Target, a SufE family protein from an unclassified Hoeflea: MSKLQTIIDDFEYLDDWEDRYRYLIEIGKALPEMPKSEQIDENKVKGCASQVWLVAETKPGDPGDPVMIYRGDSDAHIVRGLVAIVLAATSGEKASAVENLDETALMSRLGLGEHLSTQRANGLRSMVMRIKAHAAAARAAA

Starting nanobody, numbered sequentially along the chain: DVQLQASGGGSVQAGGSLRLSCVASQNLPDDTLLGWYRQVPGSQRERVALITDDVTKYAGSVEGRFTISRDNAKNSIYLQMNNLKPEDSAVYYCRALNLHEYWGQGTQVTVSS

All structures and binding changes here are computed, not measured.

Is Asn98→Leu in the binder's CDR3 likely to hurt the interaction with the target?

Prediction: No, it should help. Asn98 only grazes the target's Ile25 and His77, whereas leucine packs against both. A nonpolar side chain probably suits this patch better than a polar amide. The mutant becomes the parent, the best design so far, on which further edits are made.

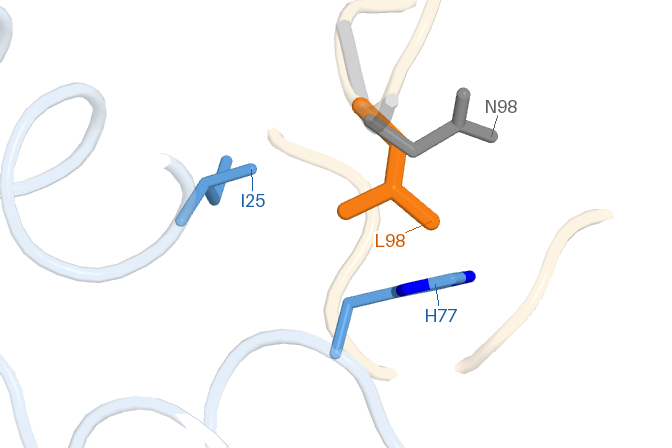
Asn98→Leu beside target Ile25 and His77, with the old side chain gray, the new one orange and target residues blue. These views use one predicted model apiece and draw its polar contacts as dashes; the discussion ignores those that don't recur across predictions.

Is predicted binding lower or higher after Leu33→Arg/Lys57→Val/Leu99→His?

Prediction: Far lower. In the parent, Leu33 lies against target Trp17, Glu18 and Tyr21, Lys57 meets target Trp17 and Glu114, and Leu99 rests on target Lys29 and His77. The mutant cannot be placed reliably, so its contacts are unknown. Losing two nonpolar side chains and the salt bridge to Glu114 could all contribute. The parent stays.

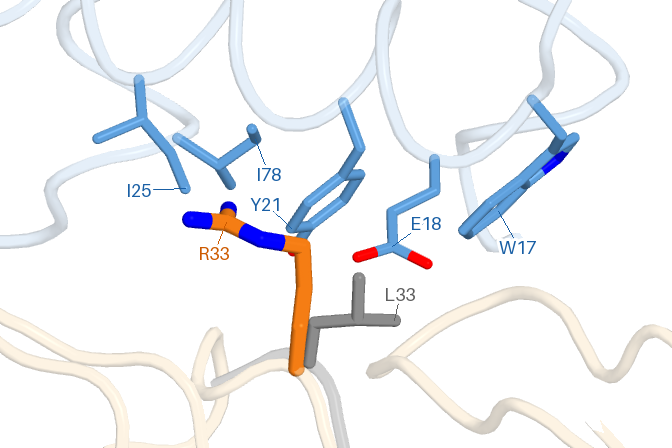
Leu33→Arg laid onto the parent's pose, near target Trp17, Glu18 and Tyr21.

Is binding expected to be enhanced by Leu33→Met/Leu50→Thr?

Prediction: Yes, enhanced. In CDR1, Met33 keeps the packing against target Trp17, Glu18 and Tyr21 and adds a backbone hydrogen bond to Tyr21. In CDR2, Thr50 gives up leucine's contact with Trp17, while Lys57 gains contacts with target His115. Flexible methionine may fit this aromatic surface better, but neither edit is tested alone. Both carry forward.

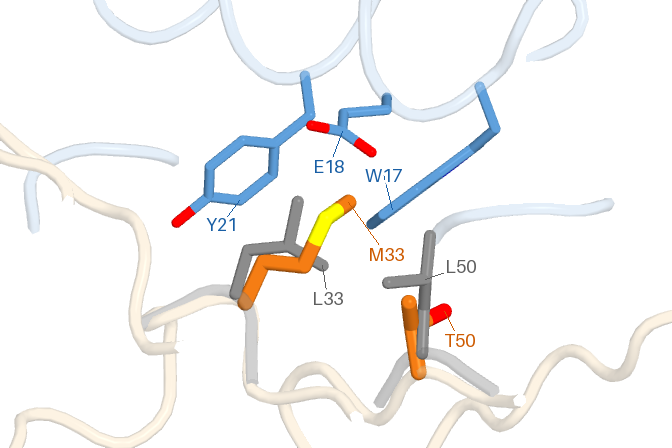
Leu33→Met/Leu50→Thr with target Trp17, Glu18 and Tyr21.

Would you expect the Asp31→Glu mutant to bind less or more avidly than the parent?

Prediction: More avidly. This CDR1 residue keeps its hydrogen bonds to target Tyr21 and the backbone of His77 and Ile78, and its packing spreads from Ile78 to Ala76 and His77. With the charge unchanged, the extra methylene's reach is the likely benefit. Glu31 is kept.

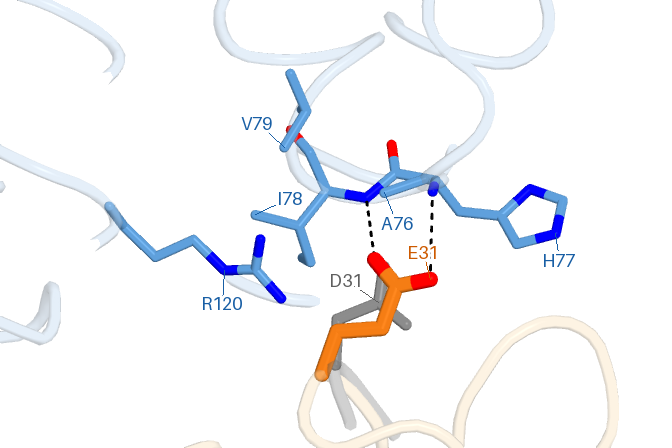
Asp31→Glu with target Ala76, His77 and Ile78.

Is Glu31→Gln/Met33→Trp/Arg95→Lys likely to harm the interaction?

Prediction: No, it should improve it. Gln31 makes the same contacts as glutamate, and Lys95 preserves the salt bridge to target Glu18. Trp33 covers target Trp17, which methionine reaches inconsistently, as well as Glu18 and Tyr21. Its broad ring may explain the gain, though the edits are not separated. All three enter the parent.

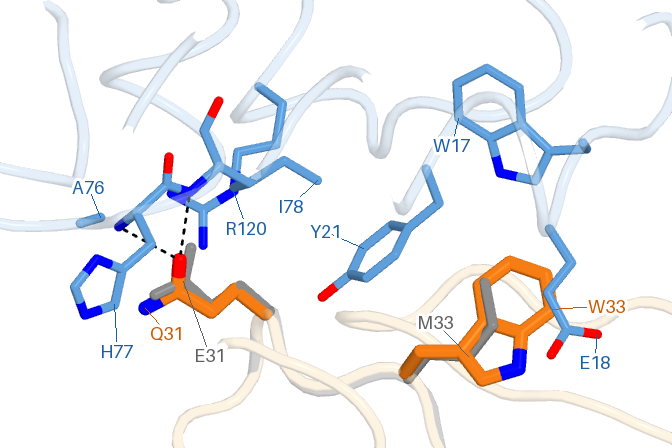
Glu31→Gln/Met33→Trp with target Trp17, Tyr21, His77 and Ile78.

Should binding be lower or higher after Asp53→Asn/Leu97→Lys?

Prediction: Much lower. The parent's Asp53 forms a salt bridge with target Arg120, and its Leu97 lies against target Tyr21 and Arg22. No dependable structure emerges for the mutant. Neutralizing the aspartate and placing a positive charge near Arg22 are both plausible costs. Neither edit is kept.

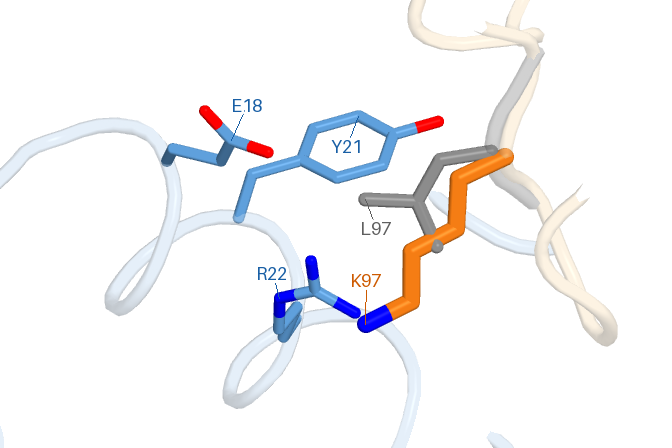
Leu97→Lys laid onto the parent's pose, near target Glu18, Tyr21 and Arg22.

Does Asp53→Gly/Leu98→Phe/Leu99→Ala enhance predicted binding?

Prediction: No, it is greatly diminished. Gly53 loses the salt bridge to target Arg120, Phe98 only brushes target Ile25 and His77 despite its size, and Ala99 trades packing on target Lys29 for a backbone hydrogen bond. The binder's Gln31 also loses its bonds to the backbone of target His77 and Ile78. No single edit can be blamed, and the parent stands.

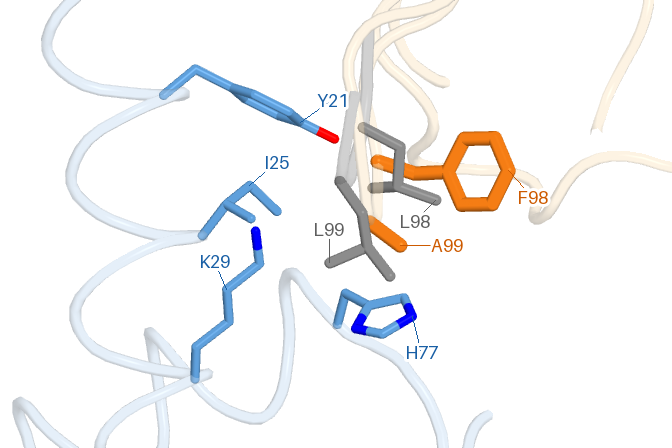
Leu98→Phe/Leu99→Ala with target Ile25, Lys29 and His77.

Should the Lys57→Tyr/Leu97→Trp mutant bind less or more avidly than the parent?

Prediction: Less avidly. Tyr57 loses lysine's hydrogen bond to the backbone of target Glu114 and hardly reaches His115. Trp97 still lies against target Tyr21 and Arg22, but binder positions 97 and 33 both lose their backbone bonds to Tyr21. The larger ring may disturb the fit there. Both edits are dropped.

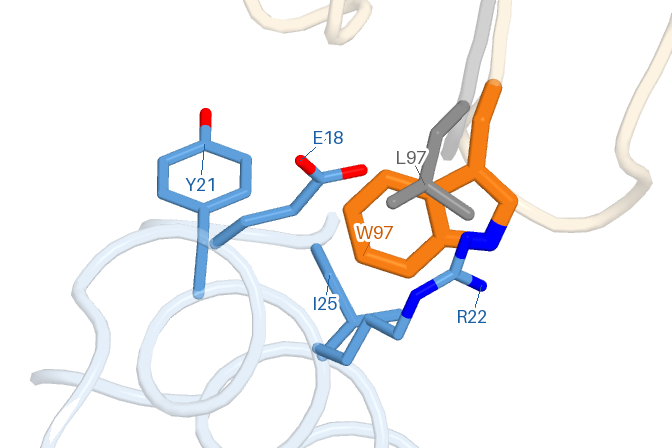
Leu97→Trp with target Glu18, Tyr21, Arg22 and Ile25.

Would Trp33→Ile be expected to hurt the interaction?

Prediction: Yes, severely. Ile33 still touches target Glu18 and Tyr21 but loses Trp17 and the backbone bond to Tyr21. The binder's Leu97 loses its hold on Tyr21 too. This lone edit suggests that being nonpolar is not enough: a short, branched side chain seems unable to span the patch. Trp33 stays.

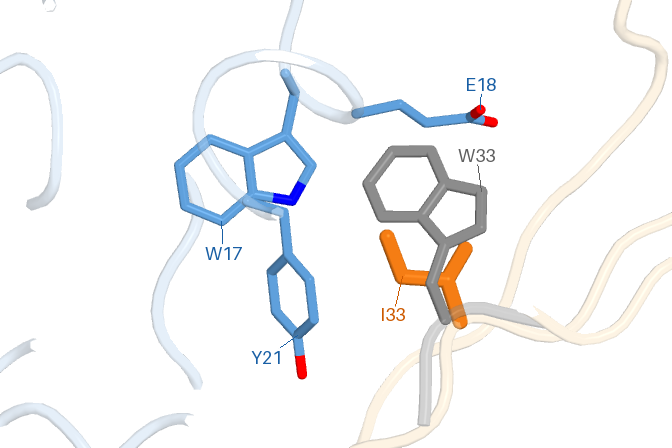
Trp33→Ile with target Trp17, Glu18 and Tyr21.

Is modelled binding lower or higher after Leu99→Asn?

Prediction: Lower. Asn99 keeps contact with target His77 but exchanges packing on Lys29 for a backbone hydrogen bond. In CDR1, Gln31 and Trp33 both lose hydrogen bonds to the target. Leucine's packing may therefore help seat the binder beyond its own loop. The parent is unchanged.

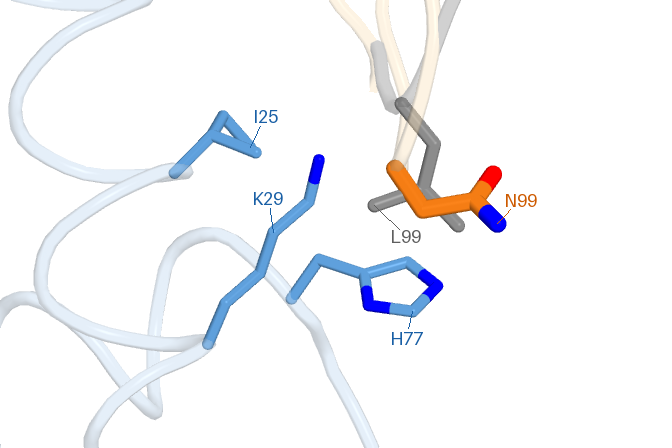
Leu99→Asn with target Ile25, Lys29 and His77.

Is binding predicted to be enhanced by Val55→Gln/Glu101→Lys?

Prediction: No, sharply diminished. The parent's Val55 sits against target His115 and Ser117, and its Glu101 pairs with target Arg22, although it also lies near Glu18. The mutant's placement is uncertain. Reversing the charge beside Arg22 could be costly, as could a longer, polar residue at 55. Both edits are discarded.

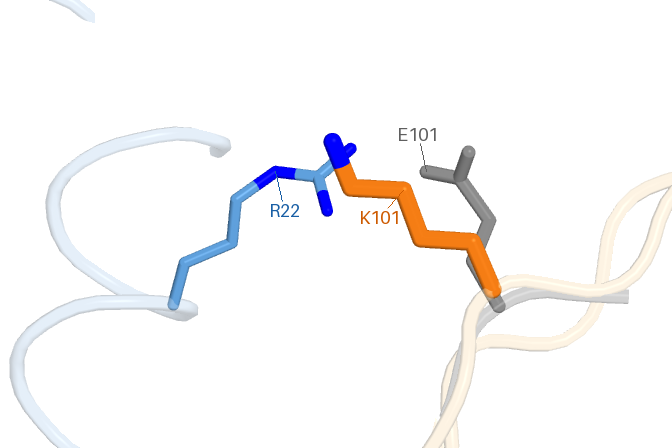
Glu101→Lys laid onto the parent's pose, beside target Arg22.

Is the Thr52→Gln mutant likely to bind less or more avidly than the parent?

Prediction: More avidly. Threonine in CDR2 scarcely reaches target Tyr21, while glutamine packs against it. The added length probably makes the difference, outweighing a lost contact between the binder's Asp53 and target Ser117. Gln52 joins the parent.

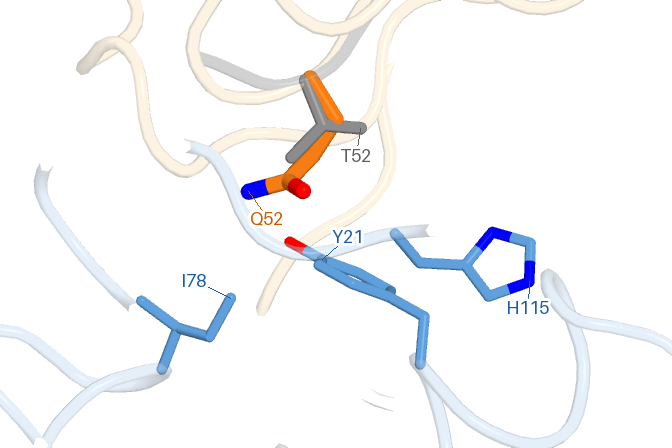
Thr52→Gln with target Tyr21, Ile78 and His115.

Is Trp33→Ile/Lys95→Asn/Leu97→Val likely to weaken the interaction?

Prediction: Yes, greatly. There is no trustworthy complex to inspect, but Ile33 is already unfavorable alone. In addition, Asn95 cannot form a salt bridge with target Glu18, and Val97 has less reach toward target Tyr21 and Arg22. Whether those edits add to the loss is unknown. The parent is retained.

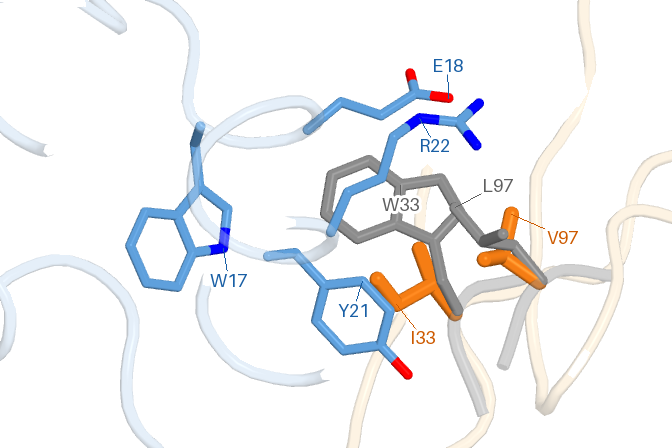
Trp33→Ile/Leu97→Val laid onto the parent's pose, near target Trp17, Tyr21 and Arg22.

Does computed binding come out lower or higher after Leu97→Gln/Leu99→Tyr?

Prediction: Far lower. Gln97 keeps contact with target Arg22 but loses both packing and the backbone bond to Tyr21. Tyr99 retains target Lys29 and His77 and adds Ile25. The contacts point to position 97 as the likelier cause, without clearing tyrosine. Both leucines stay.

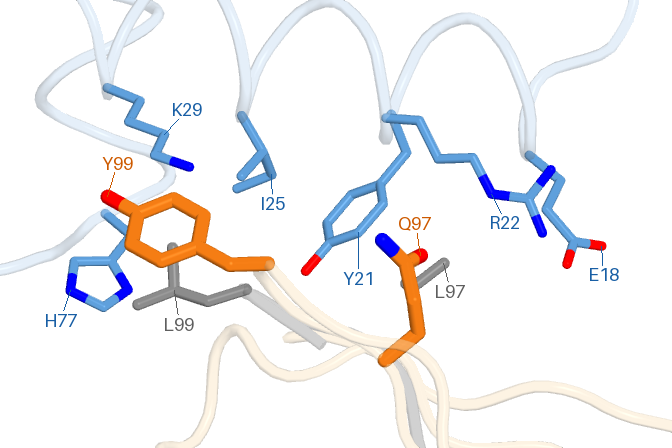
Leu97→Gln/Leu99→Tyr with target Tyr21, Arg22, Ile25, Lys29 and His77.

Should Gln31→Ser enhance binding?

Prediction: No, it should fall steeply. Ser31 keeps the backbone bond to target Tyr21 and touches Ile78, but loses Ala76 and the bonds to the backbone of His77 and Ile78. Aspartate, glutamate and glutamine can all make those bonds, so serine is probably too short. Gln31 remains.

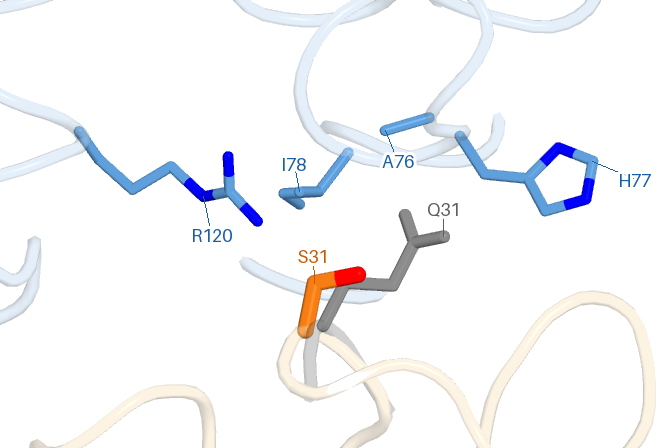
Gln31→Ser with target Ala76, His77 and Ile78.

Would you expect the Leu99→His mutant to bind less or more avidly than the parent?

Prediction: Much less avidly. Like asparagine, histidine keeps target His77 and replaces packing on Lys29 with a backbone hydrogen bond. The binder's Gln31 and Trp33 again lose hydrogen bonds. The repetition suggests that polar residues substitute poorly here, though the contacts do not explain why histidine costs more. The edit is dropped.

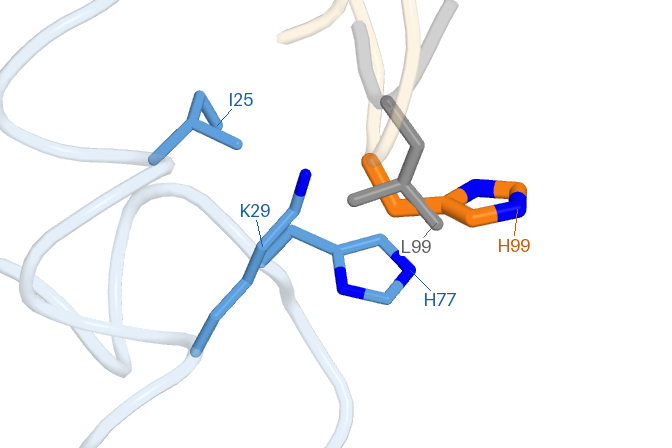
Leu99→His with target Ile25, Lys29 and His77.

The best design overall carries Asp31→Gln/Leu33→Trp/Leu50→Thr/Thr52→Gln/Arg95→Lys/Asn98→Leu. Its interface is modelled with confidence, and it is predicted to bind far better than the starting nanobody.

Final sequence: DVQLQASGGGSVQAGGSLRLSCVASQNLPDQTWLGWYRQVPGSQRERVATIQDDVTKYAGSVEGRFTISRDNAKNSIYLQMNNLKPEDSAVYYCKALLLHEYWGQGTQVTVSS

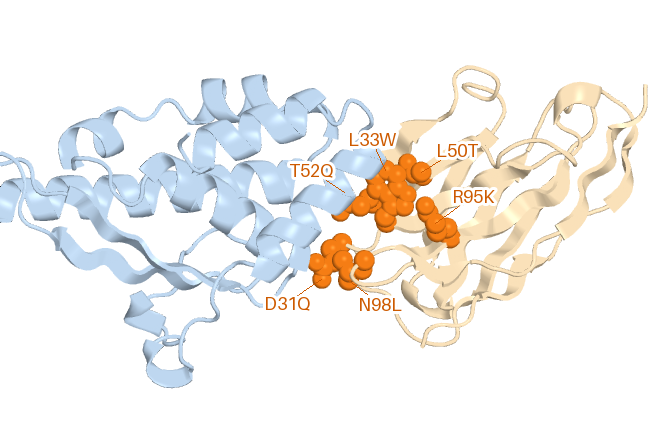
The final complex, with the target pale blue, the binder pale orange and side chains that differ from the start as orange spheres.

Against this target, the predictions favor a binder that surrounds the helix bearing Trp17, Tyr21 and Ile25. On the binder, that means a broad aromatic side chain at 33, glutamine's reach at 52, and leucines at 97, 98 and 99, the last two also meeting target His77. Binder position 31 does best with a polar side chain long enough to pack on target Ala76 and bond to the backbone of His77 and Ile78.

Around this core, the favored designs keep complementary charges: binder Arg47 with target Asp16 and Glu18, binder Lys95 with Glu18, binder Asp53 with Arg120, and binder Glu101 with Arg22. None of these pairs is tested alone. The predictions argue most directly against serine at 31, isoleucine at 33, and asparagine or histidine at 99, and more tentatively against replacing Leu97 or removing the paired charges.